A protein surface that mixes aliphatic side chains with amides and charged groups poses a double problem: a partner has to cover the nonpolar atoms without stripping water from polar ones that it cannot pair. The NIF system FeS cluster assembly NifU N-terminal domain-containing protein from Candidatus Paceibacterota presents such a site, built from helices and adjoining loops.

The target sequence is: MDDLYHEELLEAARNPHNKGQLPDADLSSPPATNSCGDSCHIFLKLSDDKRSISTLSWEGTGCVISTASLSLLSDHIRGKKVIEVLAWDEQTLLGWLGIESFSTARKKCLLLGLNTVQKLLAKT

The starting design is a minibinder of 76 residues: NEVEELLLKLGKLLFEFRQKAKNSKQKKAYKKLHKIVFKIMKNADEKDKKEEAKEAIKILKKYLKEADEEEKKAQN

Predicted structure:
Amino acid sequence: MDDLYHEELLEAARNPHNKGQLPDADLSSPPATNSCGDSCHIFLKLSDDKRSISTLSWEGTGCVISTASLSLLSDHIRGKKVIEVLAWDEQTLLGWLGIESFSTARKKCLLLGLNTVQKLLAKT
Amino acid sequence: NEVEELLLKLGKLLFEFRQKAKNSKQKKAYKKLHKIVFKIMKNADEKDKKEEAKEAIKILKKYLKEADEEEKKAQN
């Protein structure tokens, strides 16, 4: 059972999507870190009316969980409304992975990218 | 327009409360508010949605104020 749930996580980490800088991003974060030693830098391009996410691109280093989380986030966020993204939380991300729960330490790794995106969106 | 601006404000406050909810009472409140916010976003009646969003904003601001006060006590 646990091996089946981890396969989505491992695949996302092995082949991370949308990694790279986005020079013409509408919003970009300063480097964000967590106590696990993970770091990320987020680049967002918004729709013309600025109510939806066009593209998320990212750079970073970190564990399998943070890498997989950023990869999946960058795919799922495309085309989503800002108001919807602001309501996403750990259960949203765990649902993408097919995982019921993580330990407190793993939650920090899981949420680094999402928290960073939401902080950027909350400022607008 | 106005409804969309209220929903955006609501989403921002929900995110802020998720960051500040530390104890079990606050986390339970977050779960209830999260469900309420999702119901508001799905409501097809724009007039109800506007009024529900205004009320949920008031509730979230109250919880955020309480969370800030609890954090201040813990530092002293």
């Amino acid at each position: 059972m646990d091996d089946l749930y981890h396969e989505e996580l491992l695949e996302a980490a092995r082949n991370p999507h949308n990694k790279g800088q986005l020079p013409d991003a509408d919003l970009s974060s300063p480097p964000a870190t967590n106590s696990c030693g993970d770091s990320c830098h987020i680049f967002l391009k918004l729709s013309d009316d600025k109510r939806s996410i066009s593209t998320l691109s990212w750079e970073g280093t970190g564990c399998v969980i943070s890498t997989a989380s950023l990869s999946l986030l960058s795919d799922h966020i495309r085309g989503k409304k800002v108001i919807e993204v602001l309501a996403w939380d750990e259960q949203t991300l765990l649902g993408w992975l097919g995982i019921e729960s993580f330990s407190t330490a793993r939650k920090k790794c899981l949420l680094l990218g999402l928290n960073t995106v939401q902080k950027l969106l909350a400022k607008t | 327009n106005e409804v969309e601006e209220l929903l955006l404000k609501l989403g921002k406050l929900l995110f802020e409360f998720r960051q500040k909810a530390k104890n079990s009472k606050q986390k339970k409140a977050y779960k209830k508010l999260h469900k309420i916010v999702f119901k508001i976003m799905k409501n097809a009646d724009e007039k109800d949605k506007k009024e529900e969003a205004k009320e949920a904003i008031k509730i979230l601001k109250k919880y955020l104020k309480e969370a800030d006060e609890e954090e201040k006590k813990a530092q002293n």

Every structure and every gain or loss of binding described here comes from computation, not experiment.

The binder's first helix runs from target Arg51 and Ile83, past Ala87, to Asn115, Gln118, Lys119 and Ala122. Its second helix meets target Ile83, Ala87 and Asp89. Each mutant is made from, and compared with, the best design so far, called the baseline.

Alanine in place of Phe15, in the binder's first helix, is predicted to boost binding. The phenyl ring lies against target Gln118, Lys119 and Ala122, whereas the methyl group rests on Leu86 and Gln118. Binder Gln19 also gains packing against target Asn115 and Lys119, which suggests that the smaller residue lets the helix settle closer. This mutant becomes the baseline.

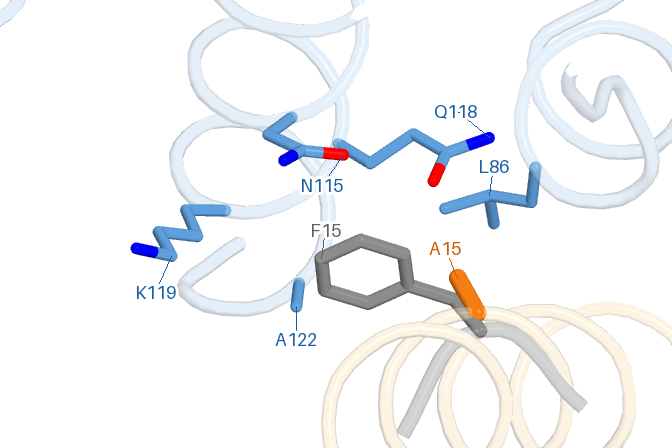
Alanine (orange, new) in place of Phe15 (gray, old), with target Leu86, Gln118, Lys119 and Ala122 in blue. Throughout, dashed lines are the polar contacts of just the one model drawn; the text follows the consensus of the predictions, so the two can differ.

Glutamate in place of Lys12, a turn earlier, is predicted to diminish binding sharply. The lysine leans on target Ala122 and hydrogen-bonds to the backbone of Thr124. A shorter side chain that cannot donate a hydrogen bond would plausibly lose both contacts, although the mutant cannot be placed reliably on the target. Lys12 stays.

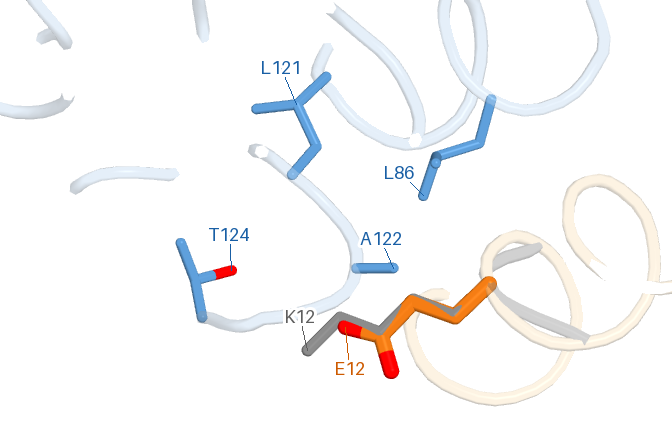
Glutamate in place of Lys12, laid onto the earlier design's pose, near target Leu121, Ala122 and Thr124.

With alanine in place of Gly11, also in the first helix, the prediction is a boost in binding. Glycine only grazes target Leu86, while alanine sits against both Ile83 and Leu86. The added methyl probably fills a small hydrophobic gap and may steady the helix too. Binder Leu8 loses a contact with target Val82, but the mutation is carried forward.

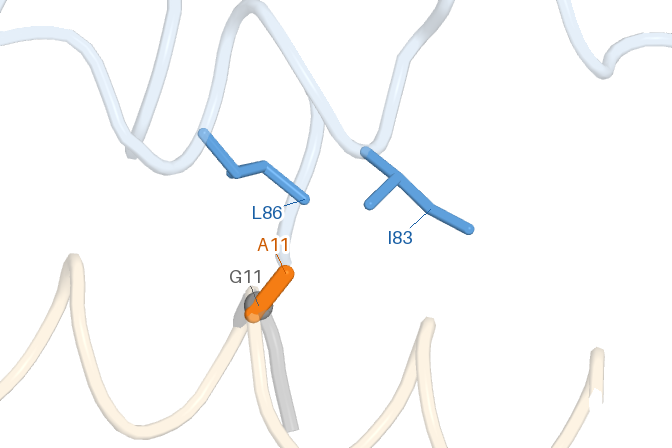
Alanine in place of Gly11, beside target Ile83 and Leu86.

Serine in place of Gln19, farther along that helix, is predicted to diminish binding. Glutamine lies along target Asn115 and Lys119 and forms hydrogen bonds with Gln118 and the Asn115 backbone. Serine, apparently too short to span the distance, makes no lasting contact and is set aside.

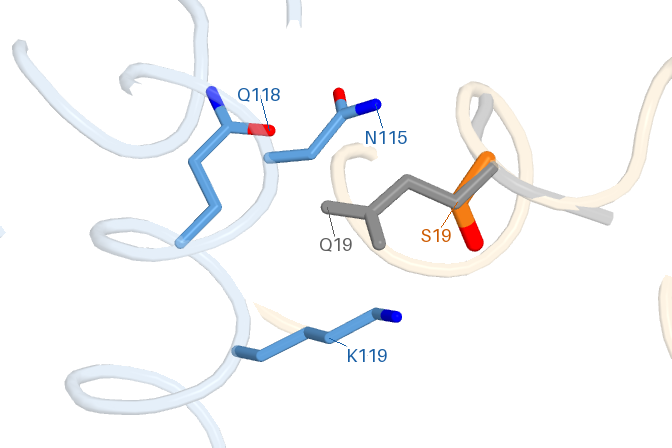
Serine in place of Gln19, with target Asn115, Gln118 and Lys119.

Predicted binding also diminishes with glutamine in place of Leu8, early in the first helix. Both side chains meet target Ile83, so the contacts alone do not explain the loss. An amide is probably a poorer partner for isoleucine than a hydrocarbon is, since it costs more to remove from water. The baseline keeps leucine.

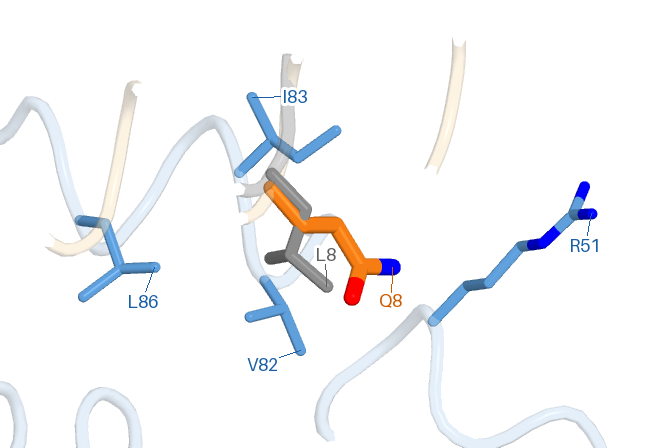
Glutamine in place of Leu8, near target Arg51, Val82, Ile83 and Leu86.

In the second helix, phenylalanine in place of Tyr30 leaves predicted binding essentially unchanged. Either ring rests against target Asp89. Although the tyrosine hydrogen-bonds to that residue in the starting design, its hydroxyl seems dispensable in the present baseline. The mutation is not adopted.

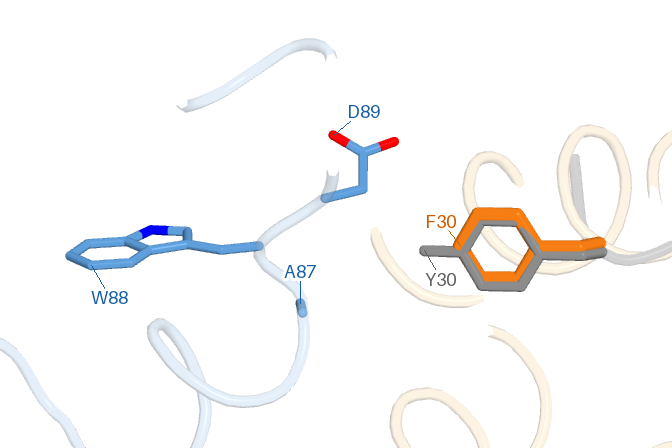
Phenylalanine in place of Tyr30, beside target Ala87, Trp88 and Asp89.

Asparagine in place of Arg18, in the first helix, is predicted to diminish binding greatly. Arginine stretches across target Asp89 and hydrogen-bonds to Asn115 and Gln118. Asparagine hardly reaches those amides, and binder Ala15 loses its contact with target Leu86. Arginine's length and multiple donors appear to tie the loop and helix portions of the site together, and it is retained.

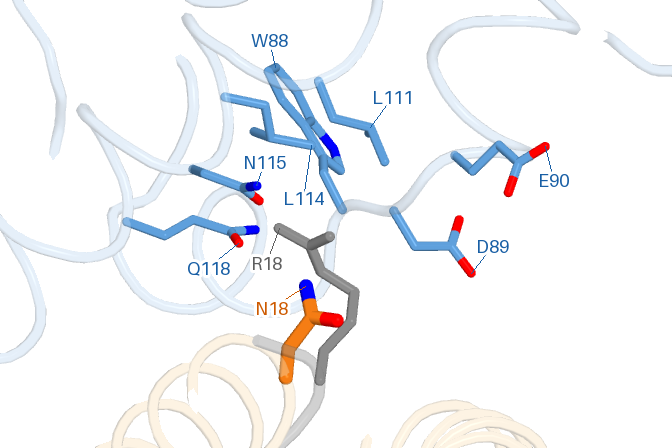
Asparagine in place of Arg18, among target residues including Asp89, Asn115 and Gln118.

Aspartate in place of Ala15 is likewise predicted to diminish binding severely. The alanine fits against target Leu86 and Gln118, and no dependable arrangement of the complex emerges for the mutant. The likely cause is the cost of burying a carboxylate in a tight, partly nonpolar space. Alanine remains.

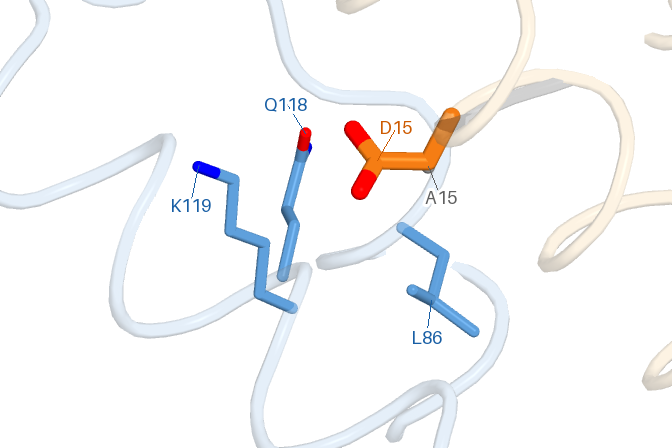
Aspartate in place of Ala15, laid onto the earlier design's pose, with target Leu86, Gln118 and Lys119.

Glutamine in place of Glu4, near the binder's amino terminus, makes little difference to predicted binding. A salt bridge with target Arg51 gives way to glancing contacts with Arg51 and Ile83. Ion pairs at the rim of an interface often contribute little because water competes for both partners, and that may apply here. The baseline stands.

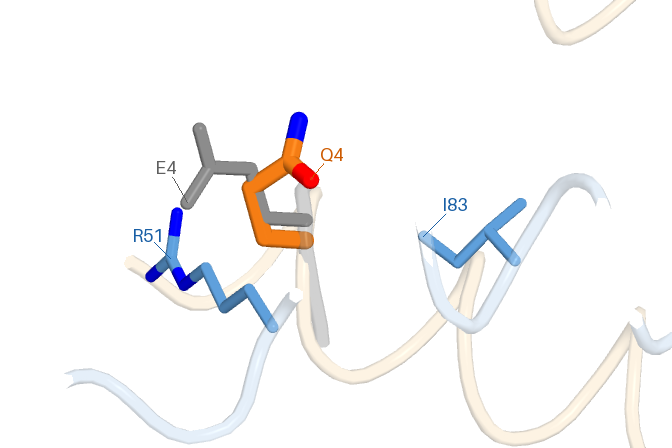
Glutamine in place of Glu4, near target Arg51 and Ile83.

A double mutant, with glycine in place of Ala11 and tryptophan in place of Tyr30, is predicted to diminish binding. Glycine gives up the snug fit against target Ile83 and Leu86, though binder Leu8 regains target Val82. Tryptophan lies on target Asp89 as tyrosine does. The earlier result at position 11 makes the missing methyl the likelier cause, but tryptophan is not tested alone. Neither mutation is kept.

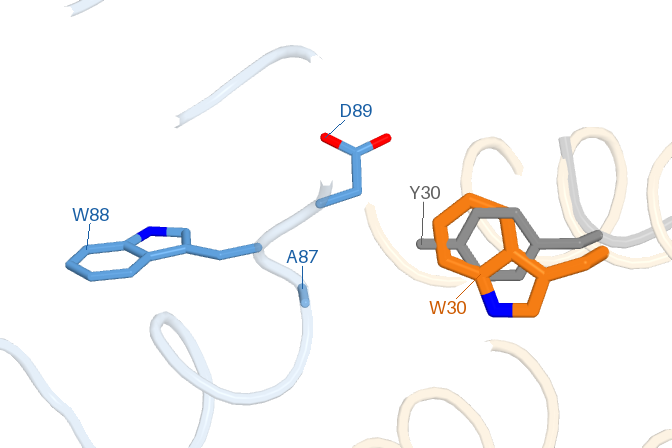
Tryptophan in place of Tyr30, beside target Ala87, Trp88 and Asp89.

Methionine in place of Glu5 together with asparagine in place of Gln19, both in the first helix, is predicted to diminish binding steeply. Methionine forfeits a salt bridge with target Arg51 and finds no stable substitute. Asparagine, one methylene shorter than glutamine, loses the hydrogen bonds to target Asn115 and Gln118 and only brushes Lys119. The shortfall in reach recalls serine, but either mutation could contribute, and both are dropped.

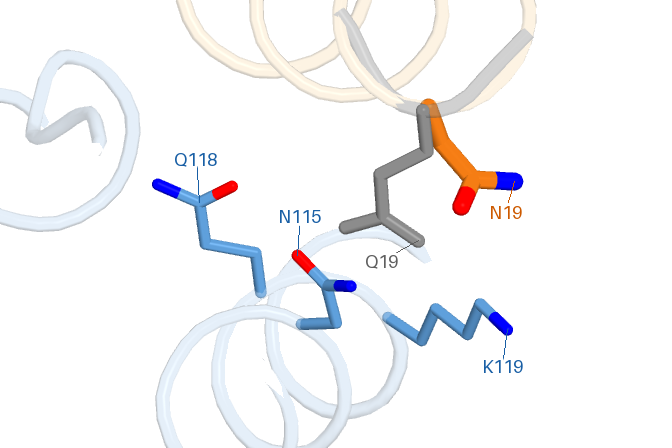
Asparagine in place of Gln19, with target Asn115, Gln118 and Lys119.

Leucine in place of Gln19 is predicted to boost binding. It gives up glutamine's hydrogen bonds yet stays seated on target Asn115 and Lys119, which neither serine nor asparagine manages. Packing thus appears to matter more here than polar pairing, and a lysine's methylene chain is a reasonable partner for a hydrocarbon. Leu19 joins the baseline.

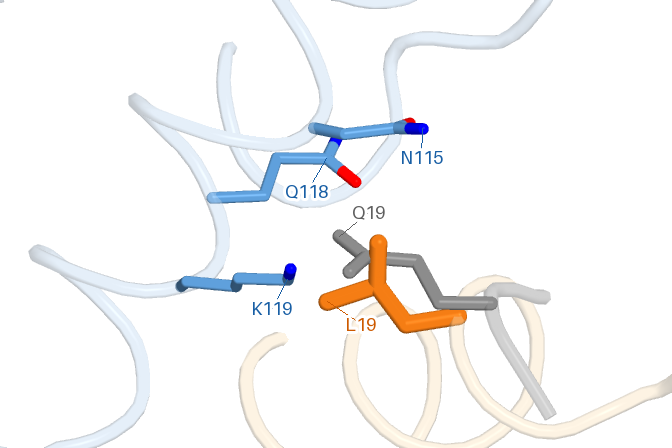
Leucine in place of Gln19, with target Asn115, Gln118 and Lys119.

Arginine in place of Glu4, combined with isoleucine in place of Leu19, leaves predicted binding about level. The arginine lies against target Arg51, exchanging a salt bridge for neighboring like charges, while isoleucine preserves the contacts with target Asn115 and Lys119. Both mutations may be tolerated, or their effects may cancel. Neither is carried forward.

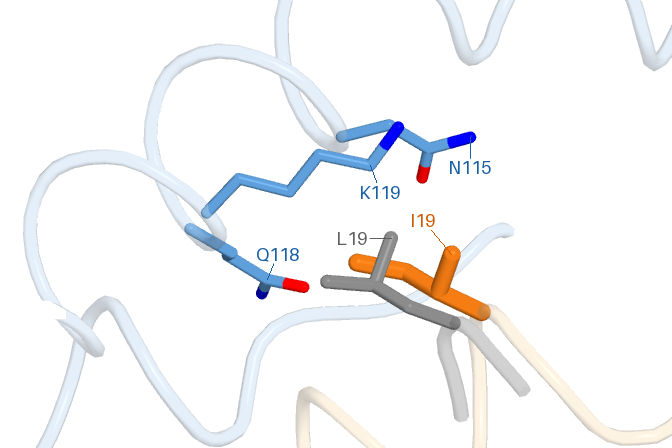
Isoleucine in place of Leu19, with target Asn115, Gln118 and Lys119.

No appreciable change in binding is predicted for arginine in place of Lys32, in the second helix. Neither side chain engages the target consistently, and the charge is conserved. The lysine stays.

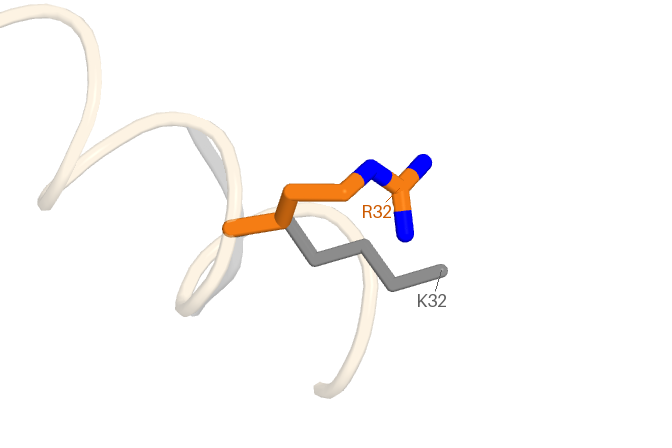
Arginine in place of Lys32, with no target residue close enough to be drawn.

Glutamine in place of His34 and isoleucine in place of Phe38, both in the second helix, are together predicted to boost binding. Glutamine preserves histidine's hydrogen bond to the backbone of target Ala87. Isoleucine just reaches the same alanine, whereas phenylalanine has no persistent contact, and binder Lys31 gains a salt bridge with target Asp89. Replacing the rings may let the helix sit more favorably, though neither mutation can be credited alone. Both enter the baseline.

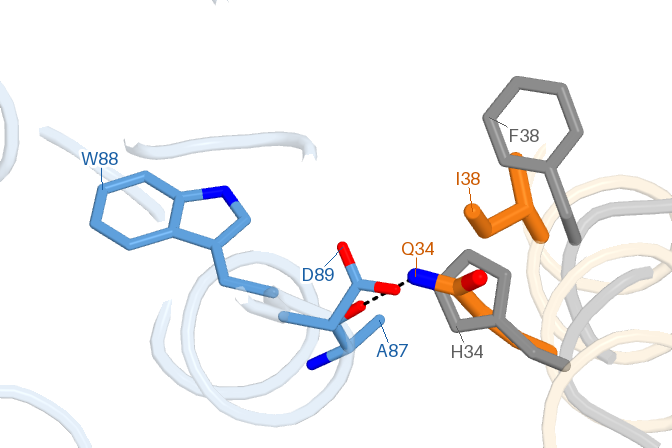
Glutamine in place of His34 and isoleucine in place of Phe38, near target Ala87, Trp88 and Asp89.

Arginine in place of Lys31, in the same helix, is predicted to leave binding much as it is. The lysine forms salt bridges with target Asp89 and Glu90, whereas arginine holds on to neither. A new hydrogen bond from binder Gln34 to target Asp89 may compensate, or the ion pairs may be worth little. Lysine is kept.

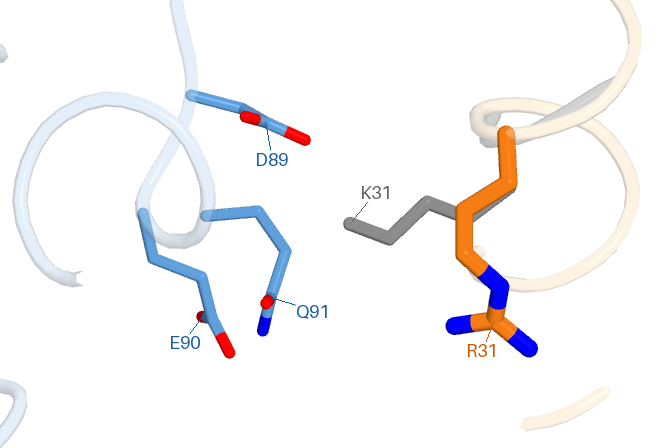
Arginine in place of Lys31, near target Asp89, Glu90 and Gln91.

The best design overall carries Ala11, Ala15, Leu19, Gln34 and Ile38. It is predicted to bind far better than the starting design, through an interface modeled with confidence.

Its sequence is: NEVEELLLKLAKLLAEFRLKAKNSKQKKAYKKLQKIVIKIMKNADEKDKKEEAKEAIKILKKYLKEADEEEKKAQN

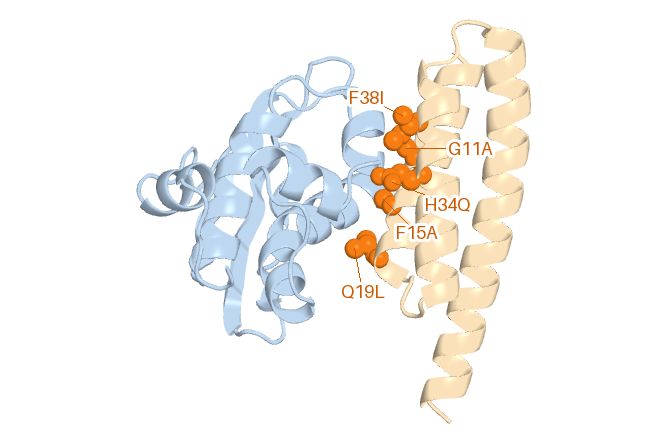
The whole final complex, with the target in pale blue, the binder in pale orange and the side chains that differ from the start as orange spheres.

For this target, the predictions favor a closely fitted first helix. Alanines at binder positions 11 and 15 suit the surface around target Leu86, a nonpolar side chain at 8 suits Ile83, and an aliphatic residue of leucine's size at 19 covers Asn115 and Lys119. Long hydrogen-bond donors complete this face, with binder Lys12 reaching the backbone of target Thr124 and binder Arg18 reaching target Asn115 and Gln118. Binder Leu14 and Met41 add packing on target Ala87 and Ile83, although neither is varied.

On the binder's second helix, the predictions favor Gln34 paired with Ile38 and accept tyrosine or phenylalanine at 30. The salt bridges from binder positions 4 and 31 appear negotiable. They disfavor acidic residues at 12 or 15, a bulky ring at 15, glycine at 11, an amide at 8, and short polar side chains at 18 or 19.